A nanobody against a CpsD/CapB family tyrosine-protein kinase

Target, a kinase from Actinomycetota, or possibly one domain of it: MRGGRAKLPVLAGISGPVPGEGRPWALRREDFEQLVVLGDRLVGHSAVLVTGWGGHGRDLAIAVAATACSAGRRTVLLECDLARPRLAADLGLPQSPGLHEYLRWEATPAEVLQPLSLAGSAASGASEPLVCITAGRQGADPVTLFGLGSFSHMTAKLRGAYELVVLSGPDLGTEPASLEAVAPHADCVLAAISSAQRGGSDGRAVRNALSALPMAALGTVVVGE

Starting nanobody: QVQLVESGGGLVQAGGSLRLSCTASGYIPSSSFLAWYRQAPGKERELVAAISGEGITHYADSVKGRFTISRDNTKNTVSLQMDSLKPEDTAVYYCNANVFNRRTLLYDSFWGQGTQVTVSS

Computed backbone of the complex, before any changes:
């Protein structure tokens, strides 16, 4: 083995979403091109957990889901960051009902799955929408919700219905317990990082946080450059 | 299109039992989410019981222990056994199916016309 045990591979570098004058969120062509190559690594995985520092995990999760959808994979994006949910606002979707209500049997599948049209995906030929499930109402402990049998059941159903489930996970730095509760429901992990986090003490902190998860990370994506 | 038809409603004395049945006229995949709702006069429709394609059940607190939901995928039916009925259970009961549509990648929701259950004291 080479010295790769000291660092996680950097699989892509992206600038991050273009702030839309209007919504919906737009994927940059340069970011799409980087993420198409990453998508080849996701072949054979049905559920990917996307995390990161400082909100960058959410941006990466959206971009990965949009890219997979644009490449023709039937894809669902599930918001698992219940502490600071942002997908509804970022994507122009209803906040509720969503994951919270579904897990408590307060909403049906028909009520929580939302189609999303992605403006600026001119590089794609996708004929089907990206499907999203927002976090839903706040007010419950995320670790408790992710421990419900209904969560395992939901993720199994999504894996059967879609070719890729993208879990937009809790923050890697500030929500480790919630992240650990979600992780068993994914096949692999991607982490959004800054350039400073590629190495040194910042890079070690990222590697240490990821090593606490029950599966190895596929690698990292540098966001914001 | 899926059409759902409920049966088994009627008048029953308090403490009695009824069995509601719902049959679909079109294909319902075994993976579908099925439920019973009820609506009393002047009230909003409420979930009574639900059953997933894998057989996982959920019940409203007001009926837990008294009602049992079941499904028979070979007969394309969902049933609600209602025991120890109370006057408060009086309502129109509706069958609901949520069916995944592989073309839209969303769920289609289908509702029956309802069957009246009246529980007299």
């Amino acid at each position: 083995m080479r010295g790769g045990r000291a660092k996680l591979p950097v699989l892509a570098g992206i600038s991050g979403p273009v702030p839309g004058e209007g919504r919906p969120w737009a994927l940059r062509r340069e970011d799409f091109e980087q993420l198409v190559v990453l998508g080849d690594r996701l072949v054979g995985h049905s559920a990917v957990l996307v995390t990161g520092w400082g909100g960058h995990g959410r941006d990466l999760a959206i971009a990965v889901a949009a890219t997979a959808c644009s490449a023709g994979r039937r894809t669902v994006l599930l918001e698992c960051d219940l502490a600071r949910p942002r997908l509804a606002a970022d994507l122009g979707l209803p906040q509720s009902p969503g994951l919270h209500e579904y897990l408590r049997w307060e909403a049906t599948p028909a009520e929580v799955l939302q189609p999303l049209s992605l403006a600026g995906s001119a590089a794609s030929g996708a004929s089907e929408p990206l499907v999203c499930i927002t976090a839903g109402r706040q007010g419950a402990d995320p670790v408790t919700l992710f421990g419900l049998g209904s969560f395992s059941h939901m993720t199994a159903k999504l894996r059967g219905a879609y070719e890729l489930v993208v879990l937009s996970g809790p923050d890697l730095g500030t929500e480790p317990a919630s992240l650990e509760a979600v992780a068993p429901h994914a096949d692999c992990v991607l982490a959004a990082i800054s350039s400073a986090q590629r190495g040194g003490s910042d890079g070690r902190a990222v590697r240490n946080a990821l090593s606490a998860l029950p599966m190895a990370a596929l690698g990292t994506v540098v966001v914001g450059e | 299109q899926v059409q759902l038809v409920e049966s088994g409603g009627g008048l029953v004395q308090a403490g009695g039992s009824l069995r509601l049945s719902c049959t679909a006229s079109g294909y319902i995949p075994s993976s579908s989410f099925l439920a019973w709702y009820r609506q009393a006069p002047g009230k909003e429709r409420e979930l009574v019981a639900a059953i997933s394609g894998e057989g996982i059940t959920h019940y409203a607190d007001s009926v837990k222990g008294r009602f049992t939901i079941s499904r028979d995928n070979t007969k394309n039916t969902v049933s609600l056994q209602m025991d120890s009925l109370k006057p408060e259970d009086t309502a129109v009961y509706y069958c609901n199916a949520n069916v995944f549509n592989r073309r839209t990648l969303l769920y289609d929701s289908f509702w029956g016309q309802g069957t009246q259950v009246t529980v007299s004291s």

The site spans helices, strands and loops. Initially, the binder's CDR1 and CDR2 meet target Trp105, Pro109, His153 and Lys157, while CDR3 reaches from Thr108 across hydrophobic residues including Leu113, Val131 and Tyr162. Residues are numbered sequentially, without an antibody numbering scheme.

All structures and binding outcomes here are computed, not measured. Each variant changes the best design so far and is compared with it.

1. If the binder carries histidine 58 to tyrosine, does binding get stronger? Result: No, it is predicted to weaken. Either CDR2 ring rests against target Trp105, but binder Asn98 stops packing on target Thr108. The contacts do not reveal why, and His58 stays.

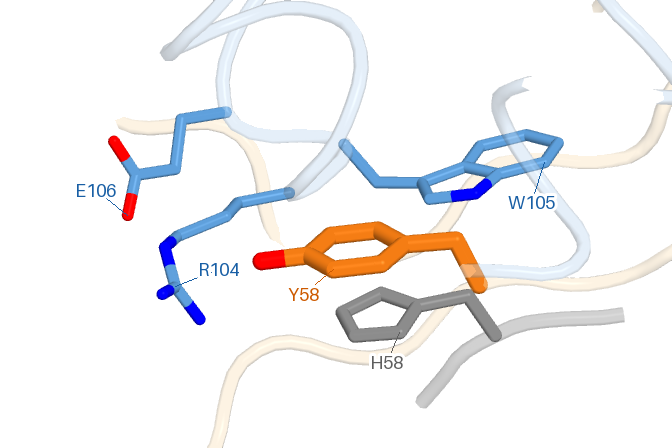
Histidine 58 to tyrosine near target Trp105, with the old side chain gray, the new one orange and target residues blue. Only one of the repeated predictions is pictured each time, with dashes for its possible hydrogen bonds; some don't hold up in repeat predictions, and the text doesn't count them.

2. After leucine 106 to methionine, does the binder bind more or less avidly? Result: Much less avidly, the model suggests. This CDR3 leucine sits against target Leu113, Pro115 and Val131, and with methionine no reliable pose emerges. The hydrophobic patch may prefer a compact, branched side chain to a longer, flexible one.

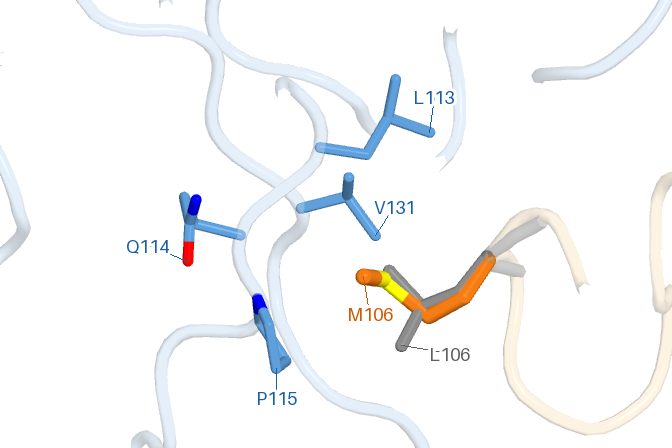
Leucine 106 to methionine beside target Leu113, Pro115 and Val131.

3. Is there any binding penalty from histidine 58 to leucine, leucine 106 to tryptophan and serine 109 to tryptophan? Result: Yes, a large predicted penalty. The original residues meet target Trp105, the Leu113 patch and, faintly, Ala110, respectively. The variant cannot be placed reliably. Bulky tryptophans might crowd CDR3, but no change can be blamed individually.

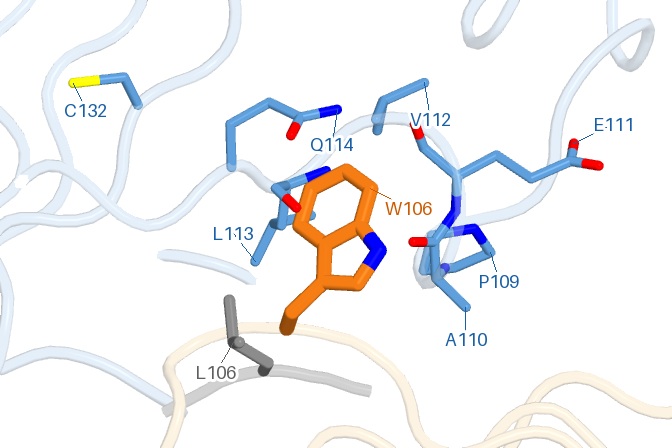
Leucine 106 to tryptophan near target Leu113, with the variant laid onto the earlier pose.

4. Does serine 31 to glycine hurt or help binding? Result: Neither, by prediction. The CDR1 serine makes a backbone hydrogen bond to target Lys157, whereas glycine only grazes it. That bond seems dispensable here, though with nothing gained, Ser31 stays.

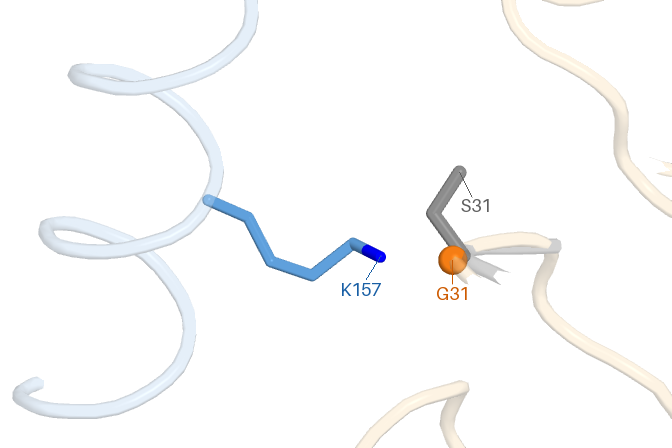
Serine 31 to glycine beside target Lys157.

5. Do phenylalanine 33 to histidine, glutamate 54 to glutamine and leucine 105 to alanine favour binding or disfavour it? Result: They strongly disfavour it in the model, leaving no dependable pose. Binder Phe33 originally covers target Trp105 and Pro109, while Glu54 only brushes Lys157. Binder Leu105 lies against target Arg74 and Glu128, and its backbone bonds to Tyr162. Trimming that leucine could remove a CDR3 support, but the effects cannot be separated.

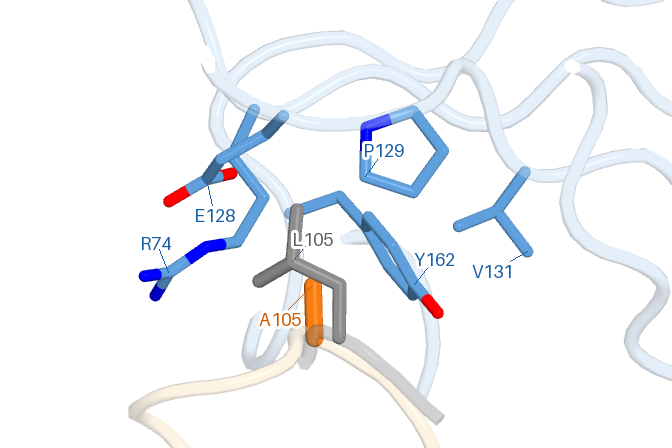
Leucine 105 to alanine near target Arg74, Glu128 and Tyr162.

6. With serine 52 to arginine, does binding get stronger? Result: Yes, it is predicted to strengthen. The short CDR2 serine makes no lasting contact. Arginine reaches target Tyr102, hydrogen-bonds to its side chain and backbone, and packs against it and Trp105. Binder Phe33 also gains contact with target Thr108. Length and a hydrogen-donating tip probably suit this aromatic, partly polar surface. Arg52 is carried forward.

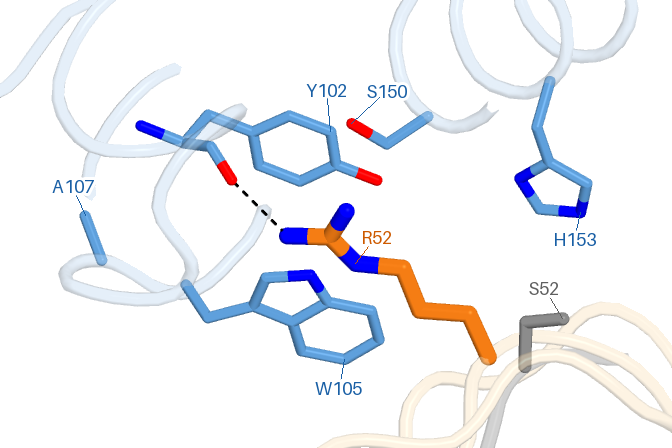
Serine 52 to arginine near target Tyr102 and Trp105.

7. After phenylalanine 33 to glycine, arginine 102 to lysine and serine 109 to alanine, is binding more or less avid? Result: Less avid, the model suggests. Glycine gives up the ring's packing on target Trp105, Thr108 and Pro109, while the CDR3 positions remain marginal to the interface. Binder Arg52 trades its bond to the target Tyr102 side chain for one to the Ala107 backbone. Emptying position 33 is a plausible cause, though not an isolated one.

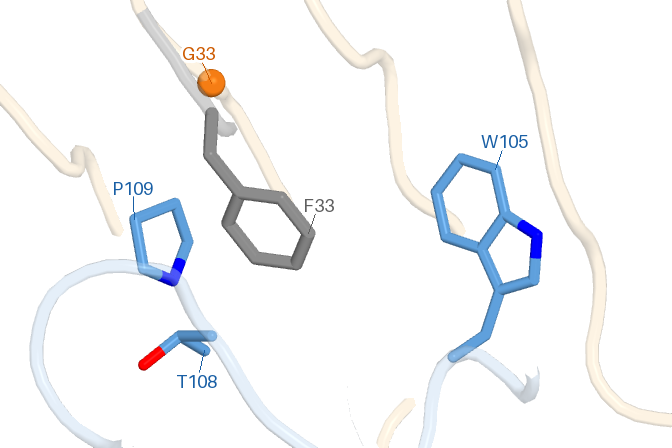
Phenylalanine 33 to glycine beside target Trp105, Thr108 and Pro109.

8. Is there any binding penalty from asparagine 98 to glutamine? Result: None; the prediction is a bonus. The longer CDR3 amide keeps the hydrogen bonds to target Thr108 and the Ala110 backbone, and its packing shifts from Pro109 toward Ala110. Binder Arg52 gains a bond to the target Ala107 backbone, although Phe33 leaves target Trp105. The extra reach may let these polar groups settle better. Gln98 is kept.

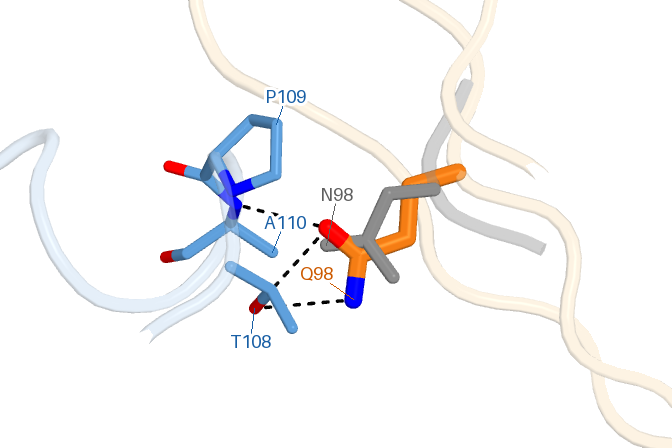
Asparagine 98 to glutamine beside target Thr108, Pro109 and Ala110.

9. Does arginine 52 to histidine hurt or help? Result: It badly hurts predicted binding. Histidine packs on target Trp105 and His153 but loses arginine's bonds to the Tyr102 and Ala107 backbones. Binder Ala50 also loses target Trp105. The ring is probably too short to reach those backbone groups, so Arg52 stays.

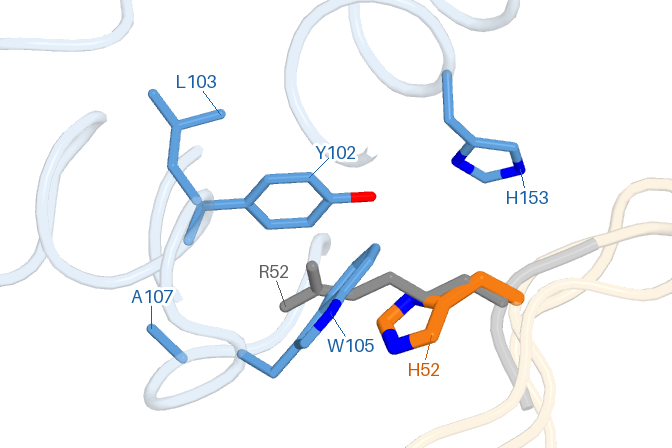
Arginine 52 to histidine near target Tyr102, Trp105, Ala107 and His153.

10. Do serine 31 to aspartate, phenylalanine 33 to glutamate and glycine 55 to aspartate favour binding or disfavour it? Result: They favour it in the model. Asp31 keeps the backbone bond to target Lys157 and adds packing there. Glu33 gives up target Thr108, retains Pro109, and hydrogen-bonds to Tyr102 and His153, whose polar groups suit a carboxylate. Position 55 still has no stable contact.

Binder Arg52 adds target Ser150 and His153, and Ile56 reaches Gly149, while Gln98 stops packing on target Ala110. A richer polar network may explain the gain, but credit belongs to the set, and all three changes are carried forward.

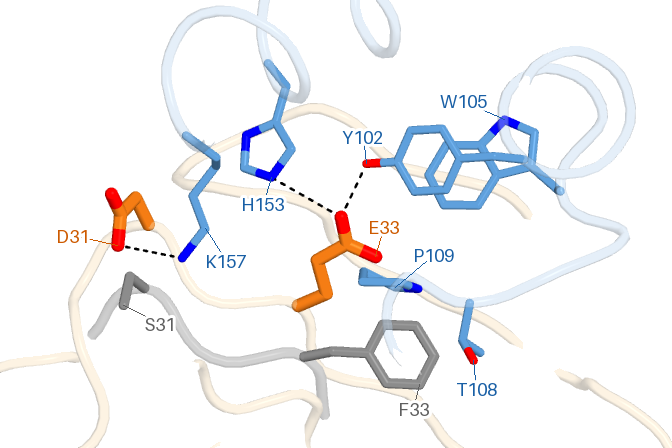
Phenylalanine 33 to glutamate and serine 31 to aspartate near target Tyr102, His153 and Lys157.

11. If the binder carries serine 32 to glutamate, arginine 52 to threonine and tyrosine 107 to glycine, does binding get stronger? Result: No, it is predicted to weaken greatly. Glu32 turns a faint contact with target Lys157 into a salt bridge, but Thr52 retains only packing on His153. Gly107 abandons the tyrosine's packing on target Pro109, Ala110, Leu113 and Lys157, and binder Gln98 loses its bond to target Thr108. The salt bridge and other new contacts apparently cannot offset the combined losses.

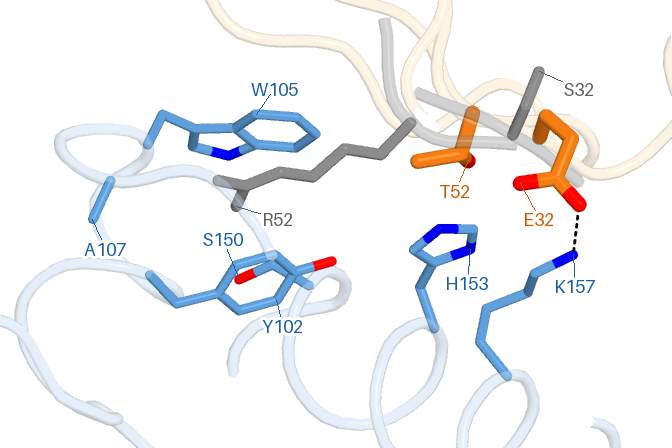
Arginine 52 to threonine and serine 32 to glutamate near target Tyr102, His153 and Lys157.

12. After histidine 58 to phenylalanine, is binding more or less avid? Result: Apparently neither; predicted binding looks unchanged. Both rings lie against target Trp105, and His58 stays. Tyrosine's earlier penalty might reflect its hydroxyl, though that variant had a different background.

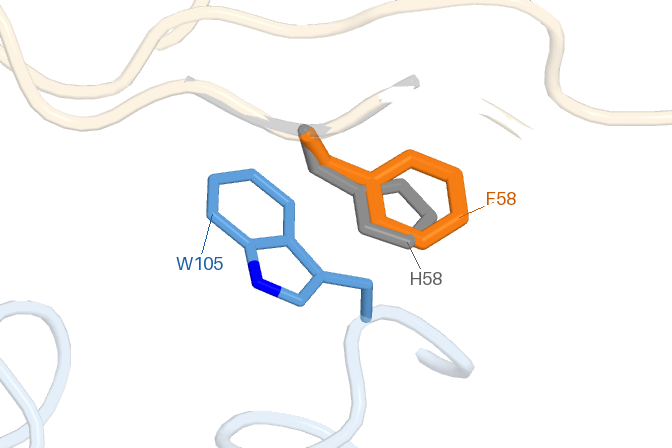
Histidine 58 to phenylalanine beside target Trp105.

13. Is there any binding penalty from arginine 52 to tyrosine? Result: Yes, a penalty is predicted. The pose shifts, and tyrosine lies against target Ala156 and Lys157 without arginine's hydrogen bonds. Binder Glu33 loses target Tyr102, although it and binder Leu47 gain target Trp105. A rigid ring seems unable to replace arginine's flexible reach and polar tip.

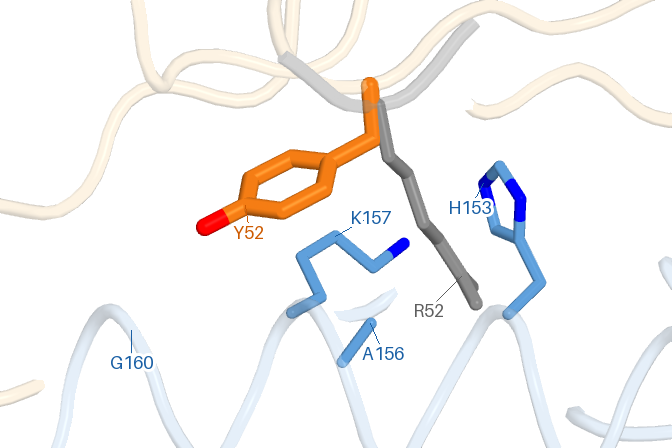
Arginine 52 to tyrosine near target Ala156 and Lys157, with the old binder laid onto the new pose.

14. Does tyrosine 107 to arginine hurt or help? Result: It hurts predicted binding severely. Arginine preserves this CDR3 position's packing on target Pro109, Ala110 and Leu113, but brings positive charge close to Lys157. Binder Glu33 also loses its bond to target His153 and its packing on Tyr102. Charge repulsion is a likely contributor.

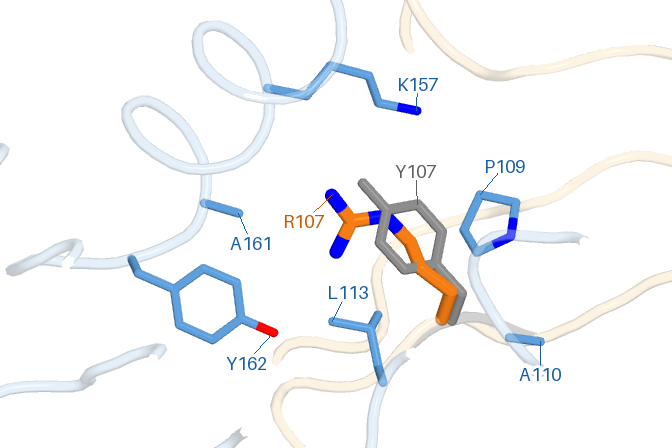
Tyrosine 107 to arginine near target Pro109, Leu113 and Lys157.

15. Does tyrosine 107 to leucine favour binding or disfavour it? Result: The model says it disfavours it. Leucine covers target Pro109, Ala110 and Leu113 but no longer meets Lys157, and binder Glu33 loses its bonds to target Tyr102 and His153. Hydrophobic packing alone seems insufficient, so Tyr107 stays.

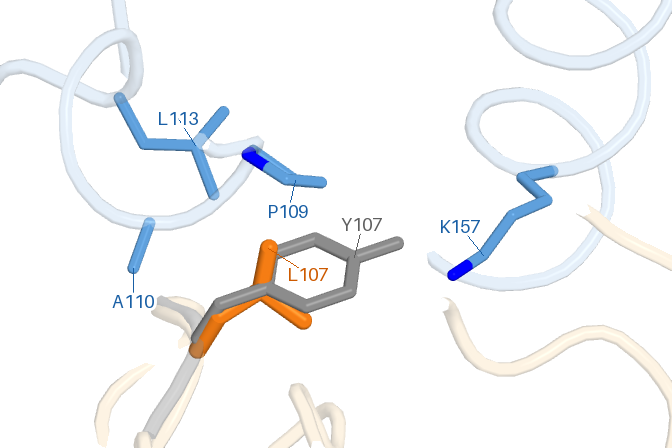
Tyrosine 107 to leucine near target Pro109, Ala110, Leu113 and Lys157.

16. With arginine 102 to alanine, does binding get stronger? Result: No, it is predicted to stay about the same. Neither side chain at this CDR3 position makes lasting contact with the target, which probably explains the tolerance. The change is not kept.

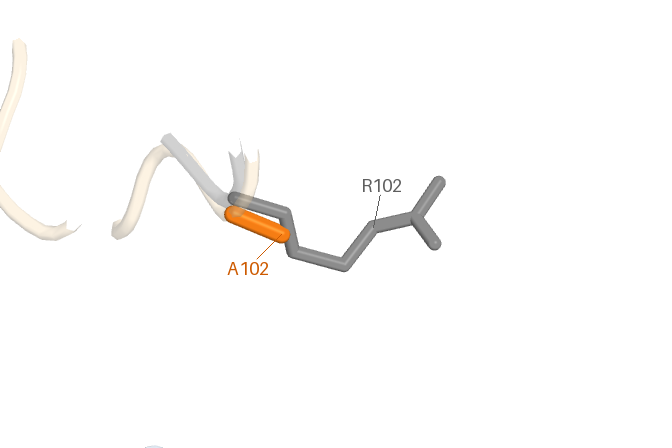
Arginine 102 to alanine, with no target residue close enough to draw.

17. After aspartate 31 to serine, threonine 57 to lysine and tyrosine 107 to aspartate, is binding more or less avid? Result: Apparently neither, by prediction. Asp107 keeps the packing on target Pro109, Ala110 and Leu113 and forms a salt bridge with Lys157. Position 31 moves its backbone bond from target Lys157 to His153, and position 57 still only skims Trp105. Binder Glu33 loses target Tyr102 and Pro109. The salt bridge may offset those losses, but its effect is not isolated, and the changes are not kept.

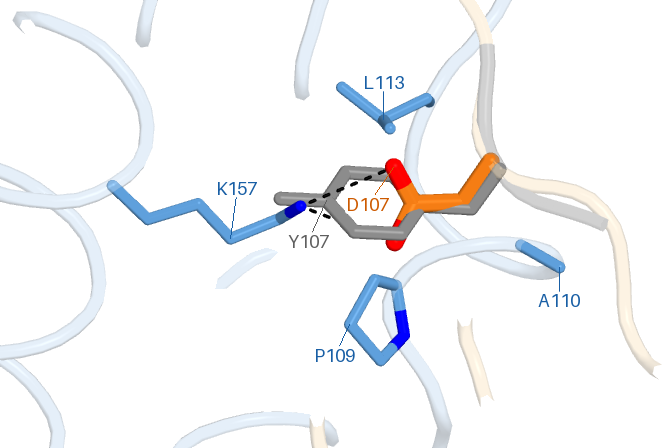
Tyrosine 107 to aspartate near target Pro109, Ala110, Leu113 and Lys157.

The best design overall is variant 10, combining Asp31, Glu33, Arg52, Asp55 and Gln98. It has a confidently modelled interface and is predicted to bind far better than the starting nanobody.

Final sequence: QVQLVESGGGLVQAGGSLRLSCTASGYIPSDSELAWYRQAPGKERELVAAIRGEDITHYADSVKGRFTISRDNTKNTVSLQMDSLKPEDTAVYYCNAQVFNRRTLLYDSFWGQGTQVTVSS

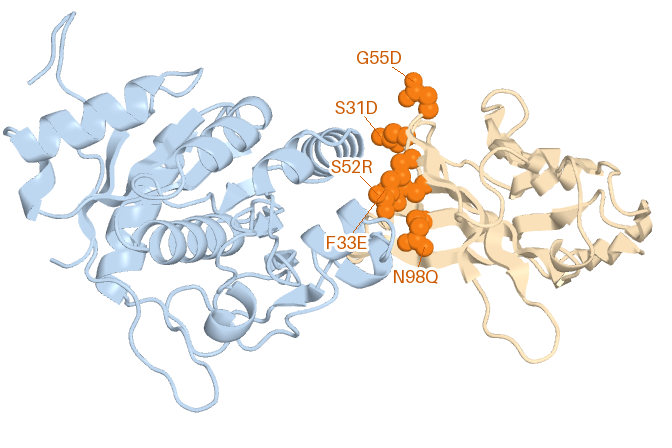
The final complex, with the target pale blue, the binder pale orange and side chains that differ from the start as orange spheres.

For this target, the predictions favour a polar network beside a hydrophobic patch. Binder position 52 wants arginine's long, hydrogen-donating side chain to reach target Tyr102, Ala107 and Ser150. Position 98 prefers glutamine to asparagine against target Thr108 and Ala110. Glu33, facing target Tyr102 and His153, and Asp31, beside Lys157, are favoured as a set with Asp55.

In CDR3, the predictions favour keeping Leu106 on target Leu113, Pro115 and Val131, and Tyr107 spanning the Pro109 surface and Lys157. Binder Phe100 and Leu105 also pack around target Tyr162, though neither is tested alone. Histidine or phenylalanine suits position 58 against target Trp105, and binder position 102 tolerates alanine. The changes to avoid are shorter or ring-shaped residues at 52, tyrosine at 58, methionine at 106, and, at 107, leucine or a positive charge facing target Lys157.